The target was the MI domain of human eukaryotic translation initiation factor 4 gamma 2.

Target sequence: ELLKLTETVVTEYLNSGNANEAVNGVREMRAPKHFLPEMLSKVIILSLDRSDEDKEKASSLISLLKQEGIATSDNFMQAFLNVLDQCPKLEVDIPLVKSYLAQFAARAIISELVSISELAQPLE

Starting nanobody (VHH), numbered sequentially along the chain: EVQLVESGGGLVQPGRSLTLSCAASGFTISNYILGWYRQAPGKQRELVAAILLGGPAYADSVKGRFTISRDNAKNSIYLQMNSLRPEDTALYYCAAARIGSGDEYWGQGTQVTVSS

Predicted structure:
């Protein structure tokens, strides 16, 4: 249910570019905090077969969710590492997925969603 | 021993250009997130530009004026700064980090001052 709502909100946002409606849609989901990494993973994954502009929109939404206090840097880190772990599977259909994820990391650093230190933290 | 050493800073007039260089030693930059940061007096340090395997990204304040690049053969990172403005005045730092590794390195900084 939450995954279907996430897909609807994200898809509508990527099509329209209406950030305020996307944030409102996320708030209305009233998702528990432990769902947020999965939500952010979906934002990234749904953009992977879309245009570069739509990937930038996806990064902007994640940053806005942090600005609005809905998501945290740690939520993004968990989401990013989760998608990175799926790269062998995702690469089958999206050969440039590692390049796209590198751009997500760069945009996250630029927008101060995460720090270079947070990205460097050792994996467990 | 790991080092990042910046060079190329200086005093320049508005509208002019500078190229900053950052030489890395003790590690190979090819698999690192590479960035240039700057810190103006009384302000927090901010990211200016970053480069990862997928290409460069820039802060809005420098898009179209600055270009980050790297030369893996020389183990060096560059920042080409064109159309410099007084608000670009800052201490500029080079940084490198590898995702999930614990490796995070910073240079000492090079001063850029833009004034008439």

All structures and outcomes here were computed predictions, and none was measured in the lab.

## Mutant 1: positions 33 and 56

Valine in place of the binder's Ile33 (CDR1), with alanine in place of Pro56 (CDR2), was predicted to be neutral. The starting design could not be placed reliably on the target, so there were no earlier contacts to compare. In the mutant, Val33 rested against target Ile116, a natural hydrophobic pairing, and Ala56 grazed target Ala106. These contacts came with no clear advantage, and the starting design remained the running best.

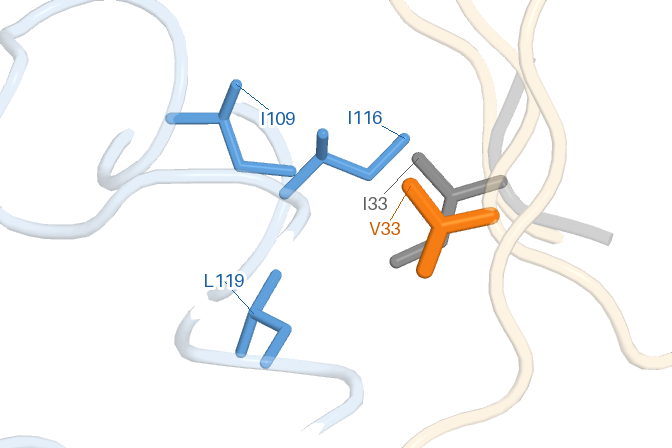
Valine in place of Ile33, with the old side chain in gray, the new one in orange, and target Ile109, Ile116 and Leu119 in blue. In every panel, a dashed line is a polar contact in that particular model; only those that persist from model to model count as bonds in the text.

## Mutant 2: positions 53 and 98

Predicted binding was weaker with methionine in place of Leu53 (CDR2) and threonine in place of Arg98 (CDR3). The first change made a hydrophobic side chain more flexible, and the second removed a positive charge. Neither the mutant nor the running best had a dependable binding geometry, so contacts could not explain the loss. Both changes were dropped.

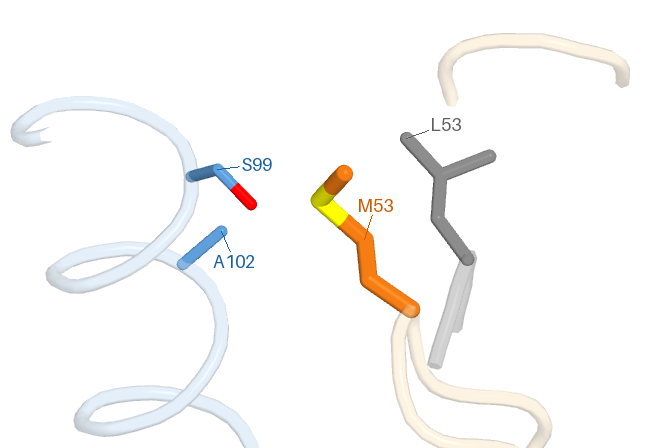
Methionine in place of Leu53, with the old binder laid onto the new pose and target Ser99 and Ala102 drawn.

## Mutant 3: positions 97 and 102

Methionine in place of Ala97 and histidine in place of Gly102, both in CDR3, were together predicted to be deleterious. Each put a bulky residue where a very small one had been, which may have crowded the loop or altered its shape. The binder's placement stayed uncertain, leaving that idea untested, and neither change was kept.

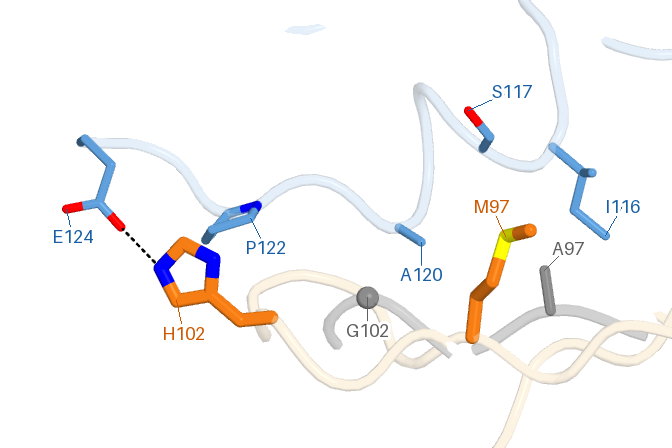
Methionine in place of Ala97 and histidine in place of Gly102, shown with target Ile116, Ser117, Ala120, Pro122 and Glu124.

## Mutant 4: position 50

Glutamine in place of Ala50 (CDR2) was predicted to be tolerated. The longer, polar side chain offered hydrogen-bonding groups that alanine lacks, but the binder still settled into no clear orientation, and no partner for them could be identified. The running best was unchanged.

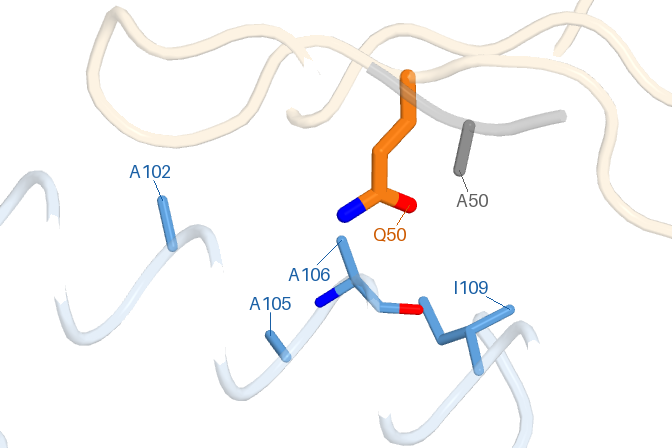
Glutamine in place of Ala50, shown with target Ala102, Ala105, Ala106 and Ile109.

## Mutant 5: position 100

With tryptophan in place of Gly100 (CDR3), predicted binding stayed about the same. The complex was poorly defined both before and after, so a large aromatic ring here was apparently not enough to anchor the loop. The change was not carried forward.

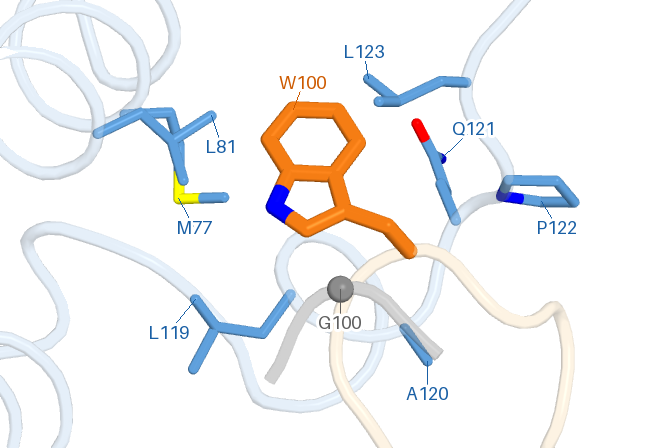
Tryptophan in place of Gly100, shown with target Met77, Leu81 and Leu119 through Leu123.

## Mutant 6: positions 52 and 97

Tryptophan in place of Leu52 (CDR2) and lysine in place of Ala97 (CDR3) gave a predicted loss, and both were discarded. No trustworthy contacts were available to account for it. As in mutant 3, a longer side chain at position 97 accompanied a poorer result, which might mean that space there was limited. In both cases, however, the other change could have been responsible.

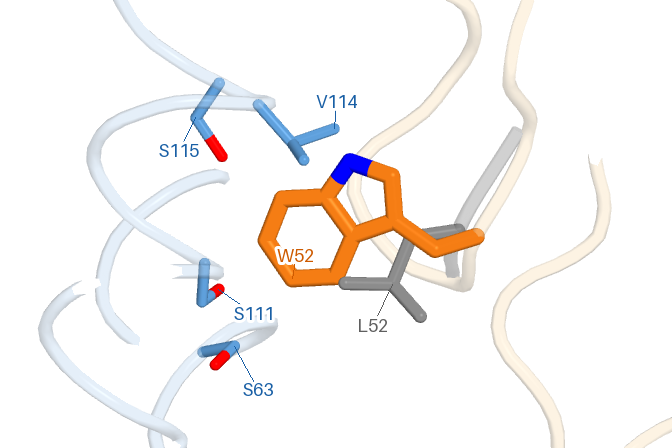
Tryptophan in place of Leu52, with the old binder laid onto the new pose and target Ser63, Ser111, Val114 and Ser115 drawn.

## Mutant 7: positions 33, 57 and 103

The combination of valine in place of Ile33 (CDR1), histidine in place of Ala57 (CDR2) and glutamate in place of Asp103 (CDR3) was predicted to diminish binding. Valine had been tolerated in mutant 1, which cast some suspicion on the bulkier histidine or the longer acidic side chain. With the interface unresolved, the cause could not be assigned, and the starting design stayed the running best.

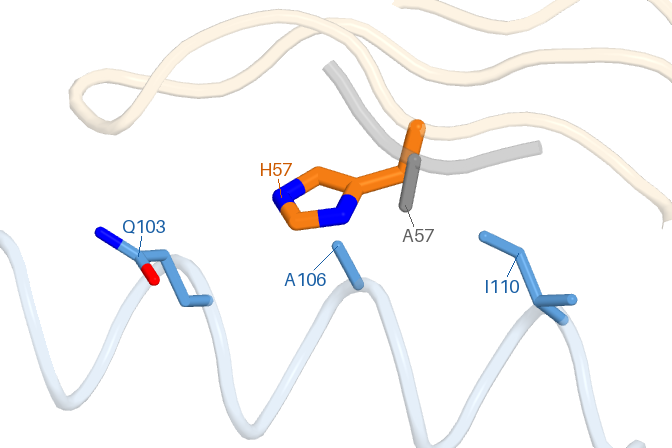
Histidine in place of Ala57, shown with target Gln103, Ala106 and Ile110.

## Mutant 8: positions 100 and 102

Leucine in place of Gly100 together with serine in place of Gly102 was predicted to be damaging. Glycine allows backbone turns that other residues adopt poorly, so CDR3 may have lost a useful conformation. Position 100 had already accepted tryptophan, making position 102 the likelier source of trouble, although no reliable structure supported that inference. The pair was set aside.

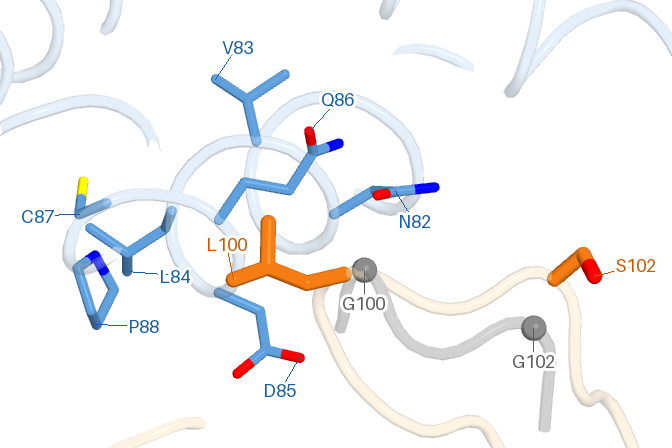
Leucine in place of Gly100 and serine in place of Gly102, with the old binder laid onto the new pose and target Asn82 through Pro88 drawn.

## Mutant 9: positions 58 and 98

Tryptophan in place of Tyr58 (CDR2) and valine in place of Arg98 (CDR3) led to weaker predicted binding, and neither was retained. The binder's location was again too uncertain for contacts to offer a reason. This mutant and mutant 2 both exchanged Arg98 for a short, branched, uncharged residue, but neither tested that exchange alone.

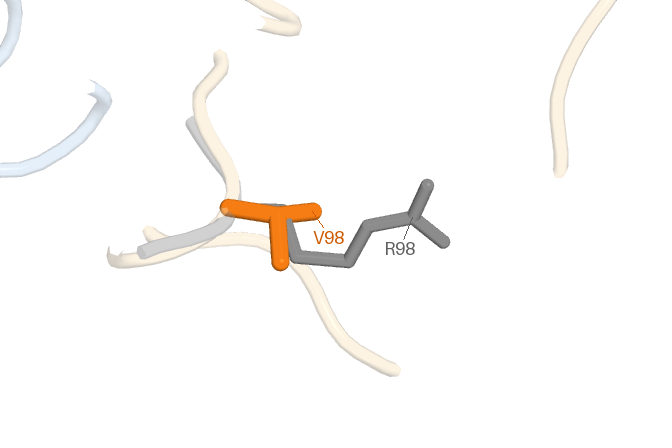
Valine in place of Arg98, with no target residue near enough to be drawn.

## Mutant 10: positions 54, 57 and 100

Serine in place of Gly54 and serine in place of Ala57 (both CDR2), plus arginine in place of Gly100 (CDR3), were predicted to boost binding. This mutant became the running best.

Unlike its parent, it took up a defined position on the target. In CDR2, Ser54 brushed target Ser99 and Ser57 lay against target Ile110. In CDR3, Arg100 leaned on target Leu81 and Leu123, while its backbone hydrogen-bonded to the backbone of target Leu119. Arginine has a long hydrocarbon stem that can lie along leucines and leave the charged tip exposed, which plausibly suited this patch. Because the changes arrived together, none could be credited individually.

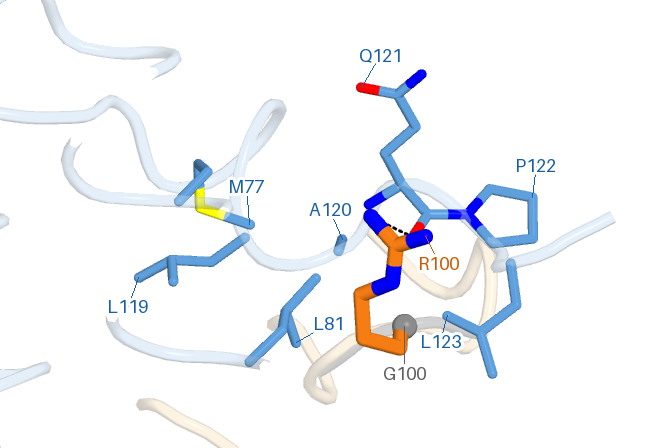
Arginine in place of Gly100, shown with target Met77, Leu81 and Leu119 through Leu123.

## Mutant 11: positions 54 and 100

Aspartate in place of Ser54, with glycine in place of Arg100, was predicted to be neutral. Asp54 lost the serine's light contact with target Ser99 and found no consistent partner. Gly100 gave up the arginine's side-chain packing, but it kept the backbone hydrogen bond to target Leu119 and also bonded to the backbone of target Leu123. Elsewhere, binder Ala50 came to rest on target Ala106, and binder Ser57 on target Arg107.

These new contacts may have offset the lost ones. Arginine was apparently dispensable in this setting, perhaps because backbone pairing did much of the work at position 100. Mutant 10 remained the running best.

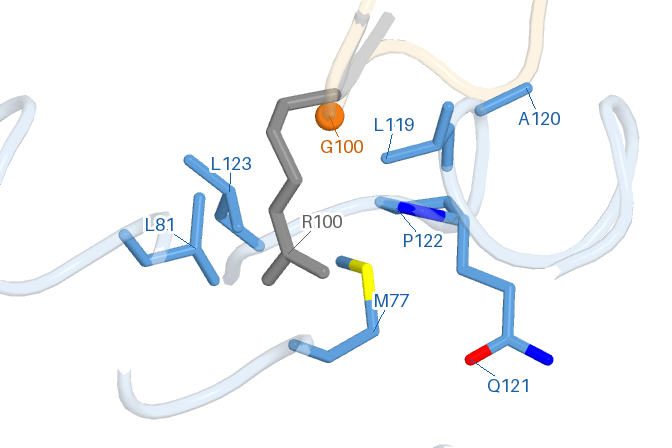
Glycine in place of Arg100, shown with target Met77, Leu81 and Leu119 through Leu123.

## Mutant 12: positions 102 and 103

Leucine in place of Gly102 and isoleucine in place of Asp103, both in CDR3, produced a large predicted loss. In the running best, Gly102 made a main-chain hydrogen bond with the backbone of target Ala120, and Asp103 made only glancing contact with the same residue. After the changes, the binder no longer had a well-defined place on the target.

Backbone pairing needs a close approach and a suitable loop shape, and the bulky side chains may have prevented both. That reading fit the losses with histidine and serine at position 102, though Gly102 was never changed alone and removing the charge of Asp103 could also have mattered. Neither change was kept.

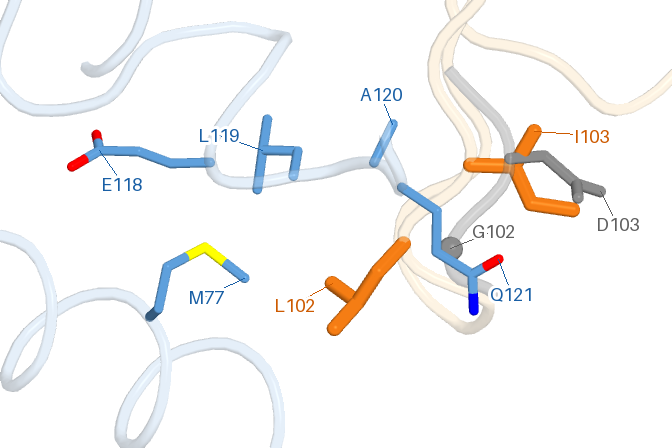
Leucine in place of Gly102 and isoleucine in place of Asp103, with the old binder laid onto the new pose and target Met77 and Glu118 through Gln121 drawn.

## Mutant 13: position 56

Alanine in place of Pro56 (CDR2) was predicted to be strongly advantageous, and this mutant became the running best. Proline had only skimmed target Gln103, whereas Ala56 hydrogen-bonded to that helical residue through its own backbone.

Proline's ring restricts the main chain and leaves its nitrogen with no hydrogen to donate. Alanine probably helped by freeing that group or by letting the loop relax toward the glutamine. The same change had brought no gain alongside Val33 in mutant 1. Its benefit may therefore have depended on the changes from mutant 10, or the valine may have masked it.

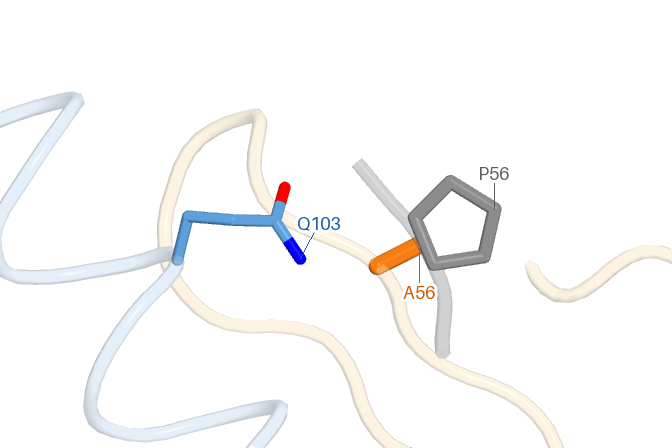
Alanine in place of Pro56, shown with target Gln103.

## Mutant 14: positions 54 and 57

Aspartate in place of Ser54 and alanine in place of Ser57, both in CDR2, were predicted to be beneficial, and both were carried forward. Where Ser54 had merely brushed target Ser99, Asp54 formed a hydrogen bond to it, consistent with a carboxylate's longer reach and its strength as an acceptor. Ala57, a return to the starting residue, sat against target Ala106, Arg107 and Ile110 just as the serine had. Its methyl group may have been a better match for that largely nonpolar surface.

The contributions could not be separated. Asp54 had made no such bond in mutant 11, where Pro56, Ser57 and Gly100 were present, so its usefulness probably depended on the rest of the binder.

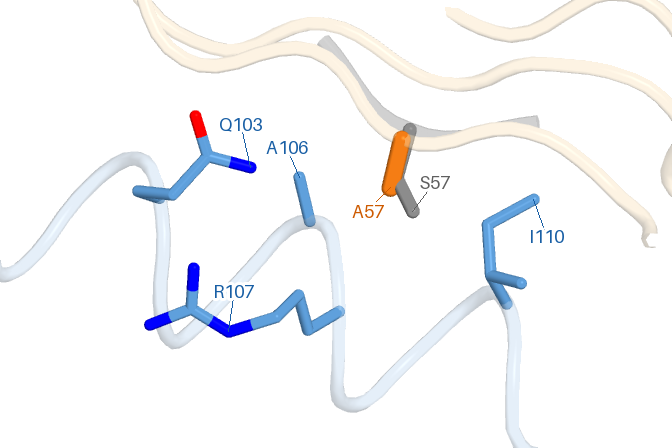
Alanine in place of Ser57, shown with target Gln103, Ala106, Arg107 and Ile110.

## The overall best design

Mutant 14 ranked highest, with a confidently modelled interface and much stronger predicted binding than the starting design. It differed from the start by aspartate in place of Gly54, alanine in place of Pro56 and arginine in place of Gly100.

Final sequence: EVQLVESGGGLVQPGRSLTLSCAASGFTISNYILGWYRQAPGKQRELVAAILLDGAAYADSVKGRFTISRDNAKNSIYLQMNSLRPEDTALYYCAAARIRSGDEYWGQGTQVTVSS

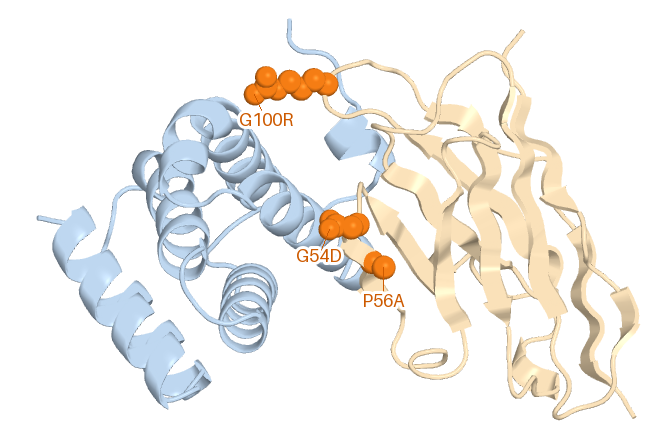
The whole final complex, with the target in pale blue, the binder in pale orange and the side chains that differ from the start as orange spheres.

## What the target wanted from a binder

The predictions favored a hydrophobic binder surface laid across the target's helices. Binder Ile33 met target Ile109 and Leu119, framework Leu47 met target Ile109 and Ile110, and framework Tyr37 joined binder Ala97 against target Ile116. Binder Leu52 and Leu53 covered target Ala102, with Leu53 also reaching target Lys98, and binder Ile99 lay against target Phe80.

In CDR2, the clearest preference was for alanine over proline at position 56, with a backbone able to bond to target Gln103. The best combination added a hydrogen-bond acceptor at position 54, facing target Ser99, and a small nonpolar residue at position 57.

In CDR3, the predictions favored backbone pairing of binder residues 100 to 102 with target Leu119 and Ala120, with glycine at position 102. In the final design, Arg100 also lay along target Leu81 and Leu123, bonded to the Leu81 backbone and formed a salt bridge with target Asp85, although glycine had been tolerated there in an earlier setting. Binder Glu104 supplied a hydrogen bond to target Ser117.

The predictions argued most strongly against bulky hydrophobic residues at binder positions 102 and 103 together. Other replacements of Gly102, longer side chains at position 97 and removal of Arg98 also accompanied predicted losses, though each was seen only alongside another change.